# Fitting a helical minibinder to a barstar domain

How does a small protein engage a surface where aromatic rings sit among acidic side chains, hydroxyls and exposed backbone? Covering the rings calls for nonpolar contact, yet each polar group that loses its water needs a new partner. That is the problem at this site on a barstar (barnase inhibitor) domain-containing protein from Bacteriovoracales.

Target sequence: MRREIELNSNGLDTLDDYLVECGRLFDFPSFYTNNIDELYEFIQTYTDKNLSLYWSNTKDAQNKLGQDFYRLKEVFDLISSQYSEFRFYVNE

Starting binder, 64 residues: SRAREEVYAGFRQIQREALRQGLSKDEIRARARAALEEYRPGMPPEEAAEILREADDAVDRVRQ

Co-folded model of the target and the binder:
């Protein structure tokens, strides 16, 4: 069965909050340091790409994160461009 | 601990090399264990056992 996970912007404020939440959602190994440079590498290395990721309430995320919003989004866009089975959906 | 952080840094570097070079799981496991052994004298035995378990679990999850 295809995994579906939600990155819900409600309750998250800083880039670090999102990186911590991603570690939880993707179930990364404990040596992950909640670093945006690591996010791409850990998804690519440890995550079954047959999944749908829903990033919800992103208007709030964009307001709070500023440019960091696009840094984070770029990681998911890149994975999605490399793996057709990885589906990434952004909902405002 | 400081020893744990050094081993974890080694694990992250090994992961990076695995992505770049296409290392087999056996090669990744061997390098991870070598990284742990380098710092094992500087950590409690129970911490070393935990780290070894974490390394083995992570290697099993590597996507190739």

Every structure and outcome here is a computed estimate, plausible perhaps, but never measured. Each step changes the running best and is compared with it.

## The helices and their contacts

Step 1. What does R61Q do in the binder's third helix?

Result: It is predicted to impair binding severely. R61 hydrogen-bonds to the backbone of target D27 and rests against target P29. The variant cannot be placed reliably, so the cause is unclear.

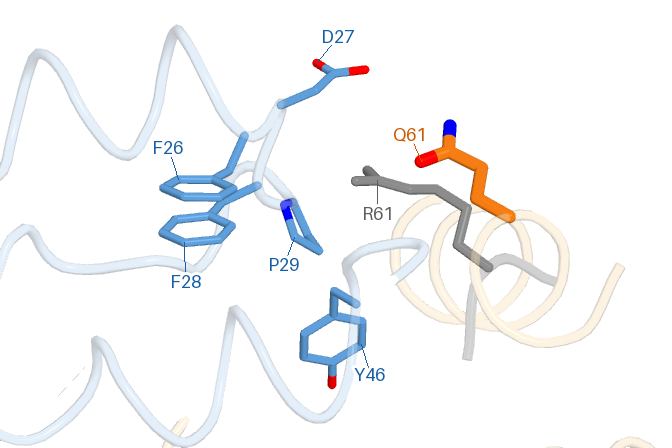
R61Q near target D27, P29 and Y46, with the old side chain gray, the new one orange and target residues blue. Each close-up shows one of several predicted models, with close polar atoms joined by dashes; the text goes by what most predictions agree on, which may be fewer bonds.

Step 2. How does Q15W fare in the first helix?

Result: The calculation strongly disfavors it. Q15 lies against target F42, T45 and Y46, hydrogen-bonding to Y46. Tryptophan yields no dependable binding mode, perhaps because its double ring is too bulky here.

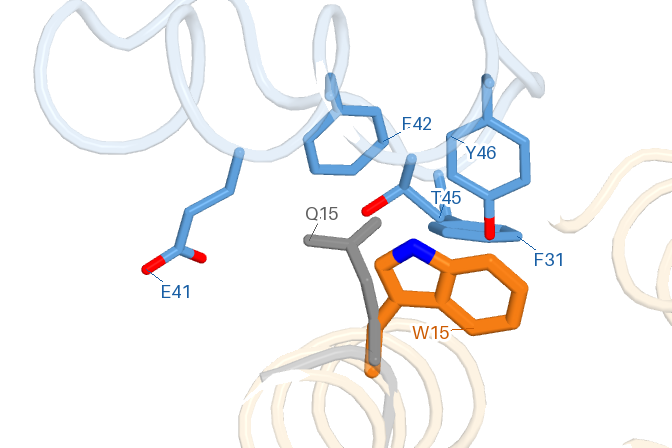
Q15W beside target F42, T45 and Y46.

Step 3. What about E38Q, in the binder's second helix?

Result: It is predicted to improve binding and joins the running best. Neither side chain consistently touches the target, and binder R61 loses its contact with target P29. The contacts do not explain the gain.

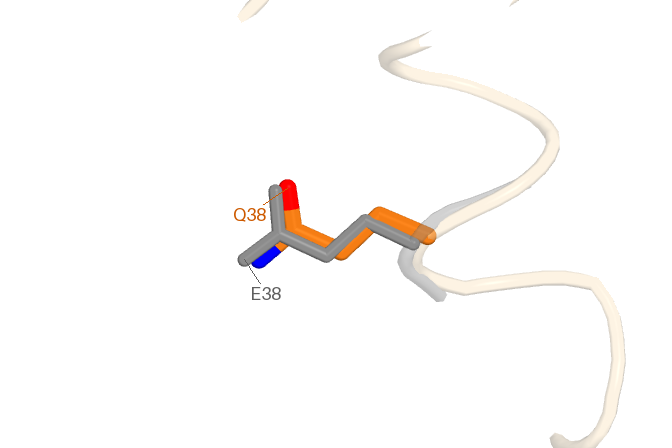
Binder change E38Q, with no target residue close enough to draw.

## The first helix and the acidic patch

Step 4. What happens when L19I swaps one isomer for another?

Result: Predicted binding is sharply diminished. Leucine touches target E41 and Q44, while isoleucine keeps only E41. Branching nearer the backbone may give the wrong shape for this surface.

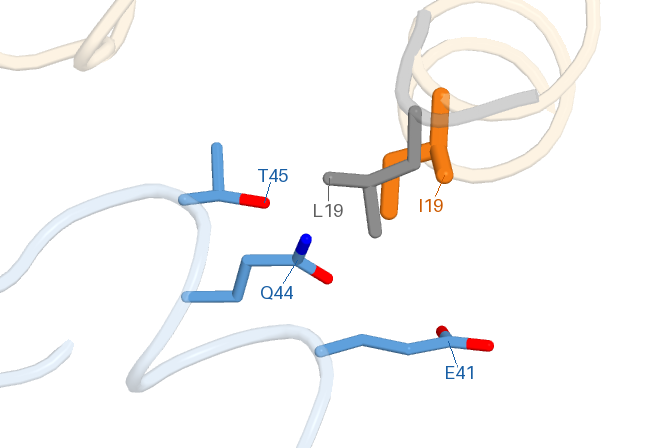
L19I beside target E41, Q44 and T45.

Step 5. How does R12H affect the design?

Result: It is heavily disfavored by the calculation. Arginine hydrogen-bonds to the backbone of target F31, touches target T33 and forms a salt bridge with target E38. Histidine keeps the backbone bond and contacts target F31, E38 and F42, but the salt bridge disappears, as does the hydrogen bond from binder Y8 to target S30. A shorter, mostly neutral side chain is probably a poor partner for the carboxylate.

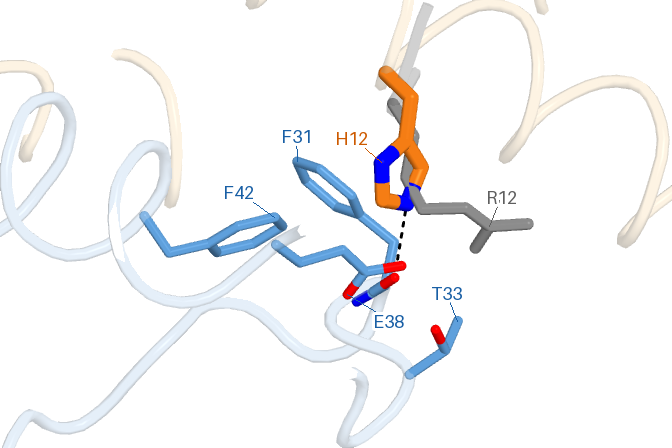
R12H among target F31, T33, E38 and F42.

Step 6. What comes of pairing R12E with E54V in the third helix?

Result: The pair is predicted to impair binding greatly. No credible complex emerges to preserve R12's salt bridge or E54's hydrogen bond to target S30. The new glutamate may repel target E38, though this step cannot separate the changes.

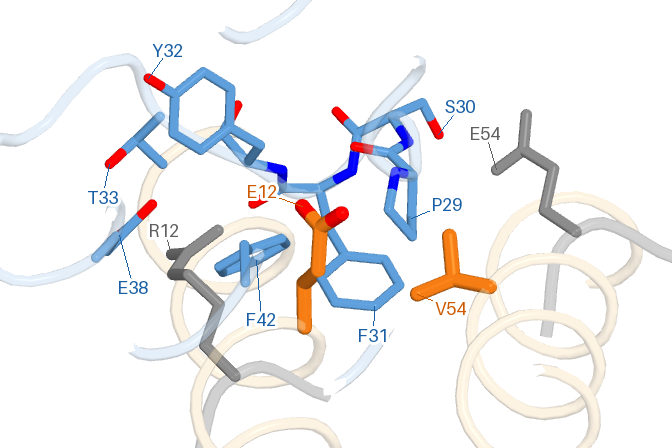
R12E and E54V overlaid on the earlier design's pose, near target S30, F31 and E38.

Step 7. And a large aromatic, R12W?

Result: The calculation strongly disfavors it, leaving the binder's placement uncertain. Tryptophan has size but no positive charge, which again suggests that arginine's pairing with target E38 matters.

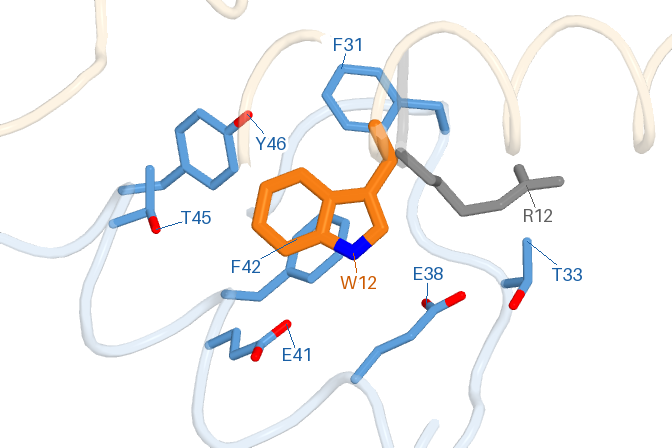
R12W near target F31, T33, E38 and F42.

Step 8. What does R20A do, further along the first helix?

Result: Predicted binding is about the same, and the change is not kept. Neither residue has a lasting target contact, so this arginine appears to contribute little.

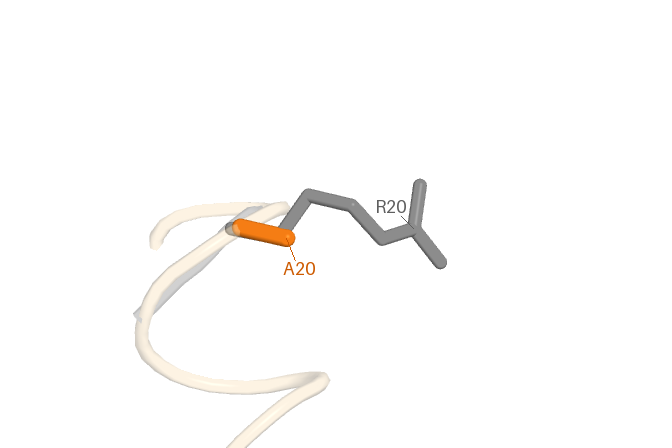
R20A, with no target residue near enough to show.

## The binder's tail and the positions around the interface

Step 9. What do R61Q and R63Q do together near the C-terminus?

Result: They are predicted to boost binding, and both join E38Q in the running best. Like the arginine it replaces, Q61 bonds to the backbone of target D27 and touches target Y46. Q63 retains the backbone-to-backbone hydrogen bond with target T45 and the contacts along target T45 to D48.

The salt bridge to target D48 is lost, along with the hydrogen bond from binder Q15 to target Y46, so the contacts offer no clear reason for the gain. R61Q alone is strongly disfavored in step 1; the difference could come from R63Q, E38Q or both.

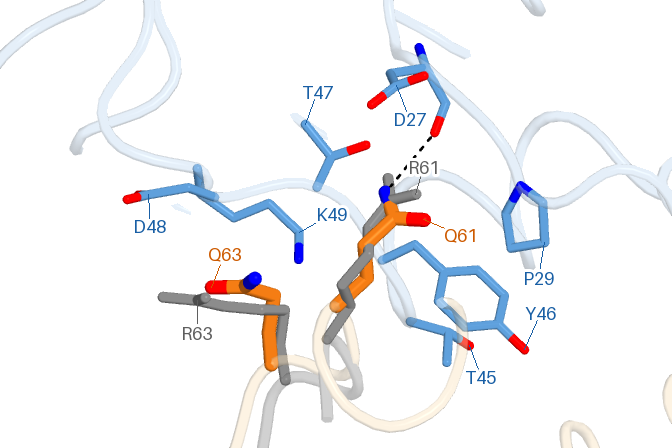
R61Q and R63Q beside target D27, T45, Y46 and D48.

Step 10. How does R20A behave on this new background?

Result: The calculation is again largely indifferent, and R20 stays. Position 20 still makes no stable contact with the target as either residue.

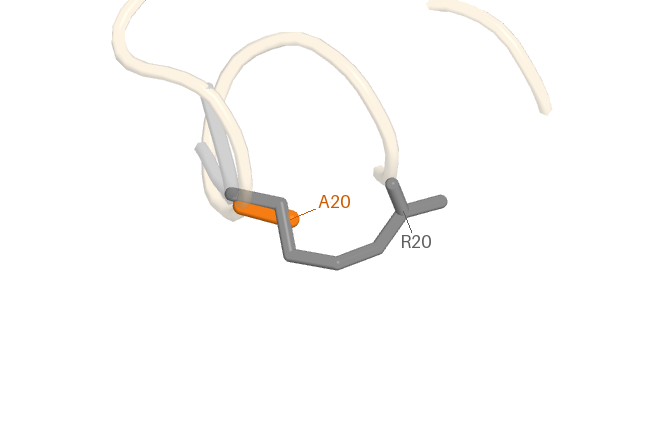
R20A, with no target residue within drawing range.

Step 11. What follows when A18S adds a hydroxyl to the first helix?

Result: Predicted binding is greatly impaired. A18 has no regular target contact, yet the variant lacks a convincing docked position. Serine may weaken the helix, but the contacts give no explanation.

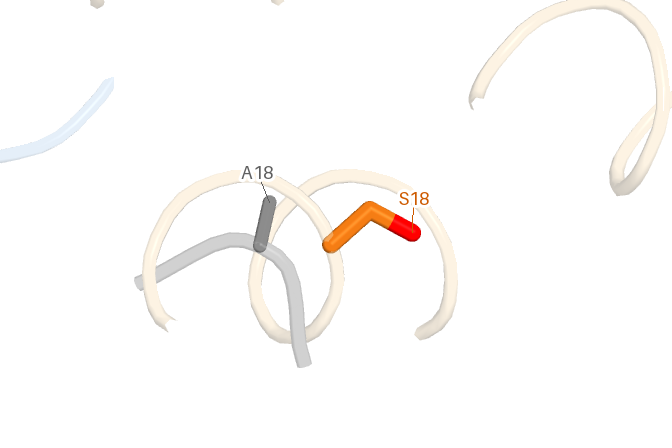
A18S overlaid on the earlier design's pose, with no target residue close enough to draw.

Step 12. What is the effect of G42E in a binder loop?

Result: Predicted binding is essentially unchanged, and glycine remains. Neither residue engages the target steadily, which may be why the added charge is tolerated.

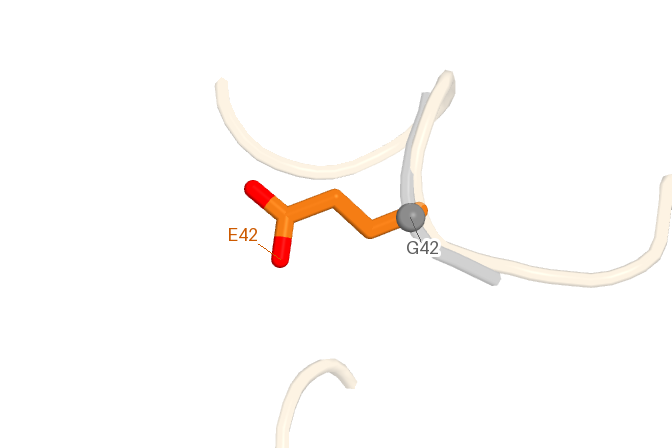
Binder change G42E, with no target residue near enough to appear.

Step 13. How does V62T play out in the tail?

Result: It is predicted to diminish binding steeply. Valine sits against target T45 and Y46, whereas the threonine variant has no trustworthy placement. The side chains are similar in shape, so trading a methyl for a hydroxyl probably spoils a nonpolar contact.

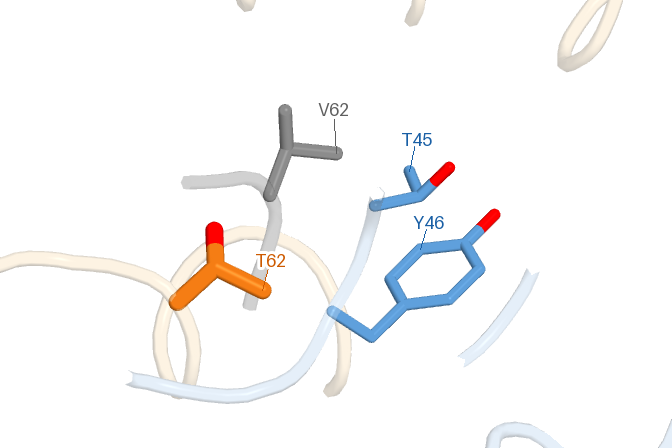
V62T overlaid on the earlier design's pose, beside target T45 and Y46.

Step 14. What about Q21R, which adds a positive charge to the first helix?

Result: The calculation disfavors it by a wide margin. Q21 has no persistent target partner, and the variant's bound arrangement is uncertain, leaving the loss unexplained.

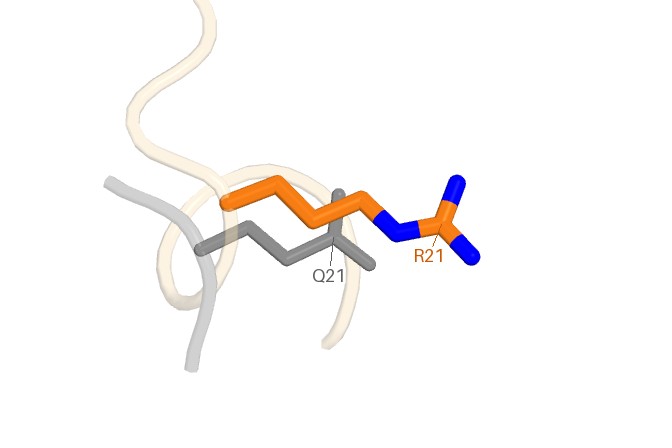
Q21R overlaid on the earlier design's pose, with no target residue in drawing range.

Step 15. How does L19F compare with the running best?

Result: It is predicted to impair binding. Leucine here contacts target E41 and T45. Phenylalanine instead meets target Y40, E41 and Q44, while binder Q15 stops packing against target T45. The ring may gain its new contacts by disturbing the fit a helical turn away.

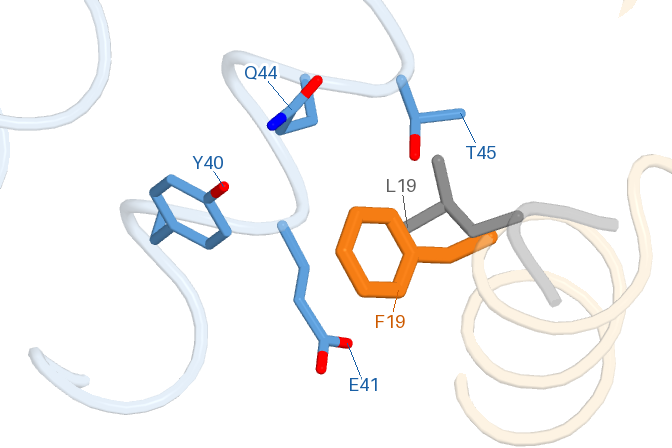
L19F beside target Y40, E41, Q44 and T45.

## The third helix and the target's loops

Step 16. What does the polar substitution L52Q do?

Result: It makes little difference to predicted binding and is not carried forward. Neither leucine nor glutamine maintains contact with the target.

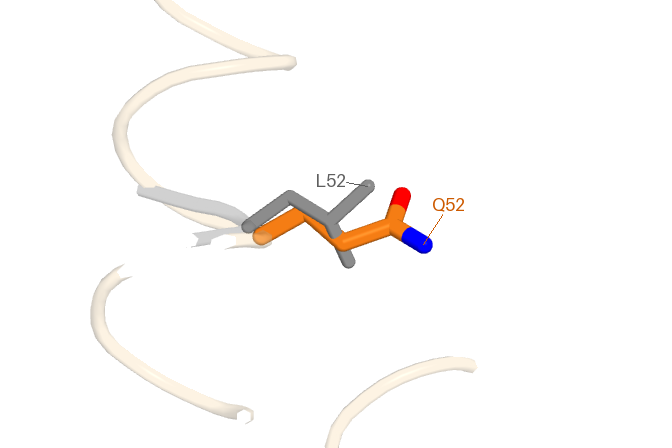
L52Q, with no target residue close enough to show.

Step 17. What happens with V59T, two turns further along?

Result: It is favored by the calculation and enters the running best. Position 59 lacks a consistent target contact before and after, so any benefit is presumably indirect. The same swap is strongly disfavored at position 62, where valine lies against the target.

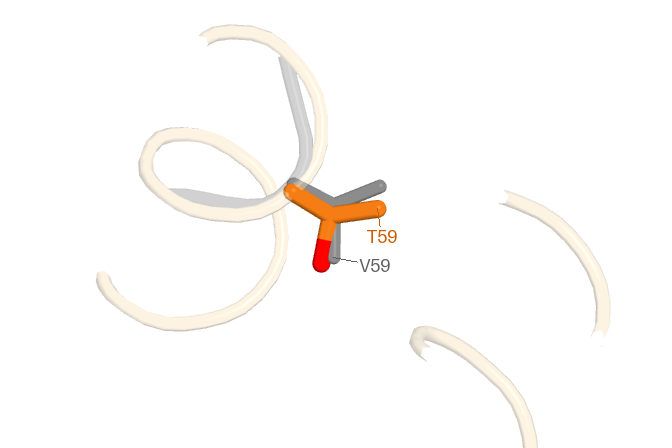
V59T, with no target residue near enough to draw.

Step 18. What does E54V do on its own?

Result: It is predicted to diminish binding greatly. Glutamate hydrogen-bonds to target S30. Valine touches target S30 and F31, but its side chain cannot make that bond, and binder Y8 loses its own bond to S30 too. Nonpolar contact seems a poor substitute for partners that satisfy this serine.

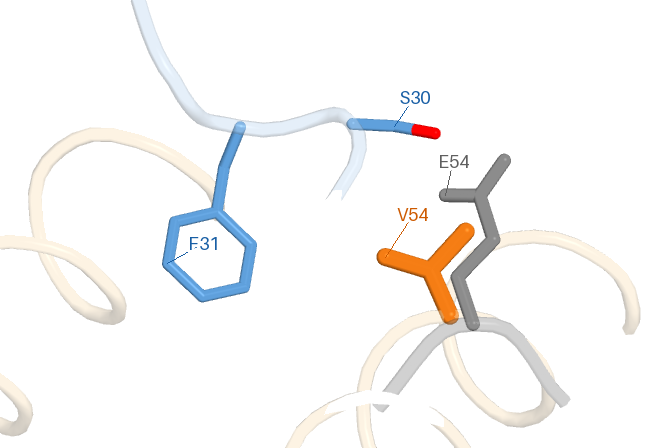
E54V beside target S30 and F31.

Step 19. How do the hydrophobic changes R12L and Q63V fare together?

Result: The calculation strongly disfavors them. Beforehand, R12 bonds to target F31 and E38, while Q63 pairs with the backbone of target T45 and lies along target Y46, T47 and D48. Afterward, no reliable complex is found. Losing arginine is a plausible cause, given steps 5 and 7, but the share due to Q63V is unknown.

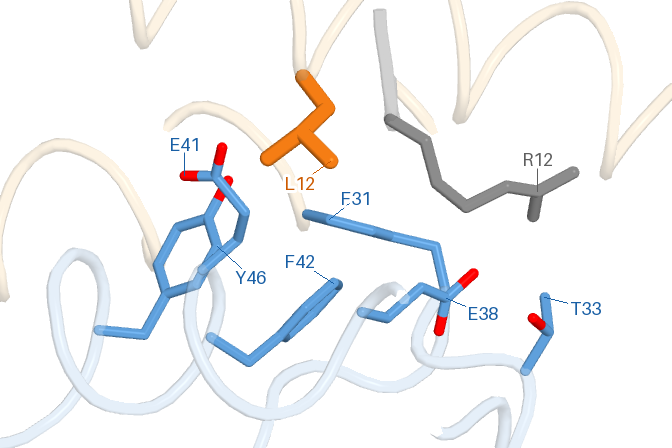
R12L near target F31, T33, E38 and F42.

## The interface as a whole

The best design overall comes from step 17 and carries E38Q, V59T, R61Q and R63Q. The calculation strongly favors it over the start and models its interface with confidence.

Final sequence: SRAREEVYAGFRQIQREALRQGLSKDEIRARARAALEQYRPGMPPEEAAEILREADDATDQVQQ

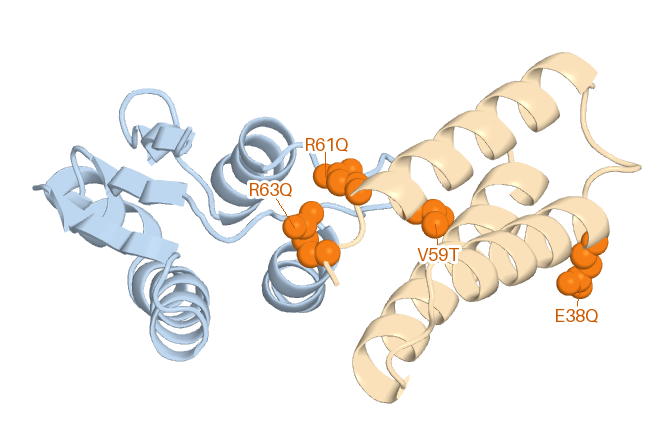
The final complex, with the target pale blue, the binder pale orange and side chains that differ from the start as orange spheres.

The predictions favor a binder that covers the target's aromatic residues while pairing with the polar groups around them. Binder Y8, F11 and A58 gather around target F31, and binder Y8 and E54 hydrogen-bond to target S30. Position 12 favors arginine, whose length and charge suit the backbone of target F31 and the carboxylate of target E38.

Along target E41 to Y46, the favored binder residues are a slim, polar glutamine at 15, leucine at 19 and nonpolar valine at 62. Glutamines at 61 and 63, favored as a pair in the presence of E38Q, preserve hydrogen bonds to the target's backbone.

The predictions argue against replacing binder R12, putting large rings at 15 or 19, branching near the backbone at 19, making 54 hydrophobic or adding a hydroxyl at 62. Positions without steady target contacts also need care: A18S and Q21R are as clearly disfavored as changes in the heart of the interface.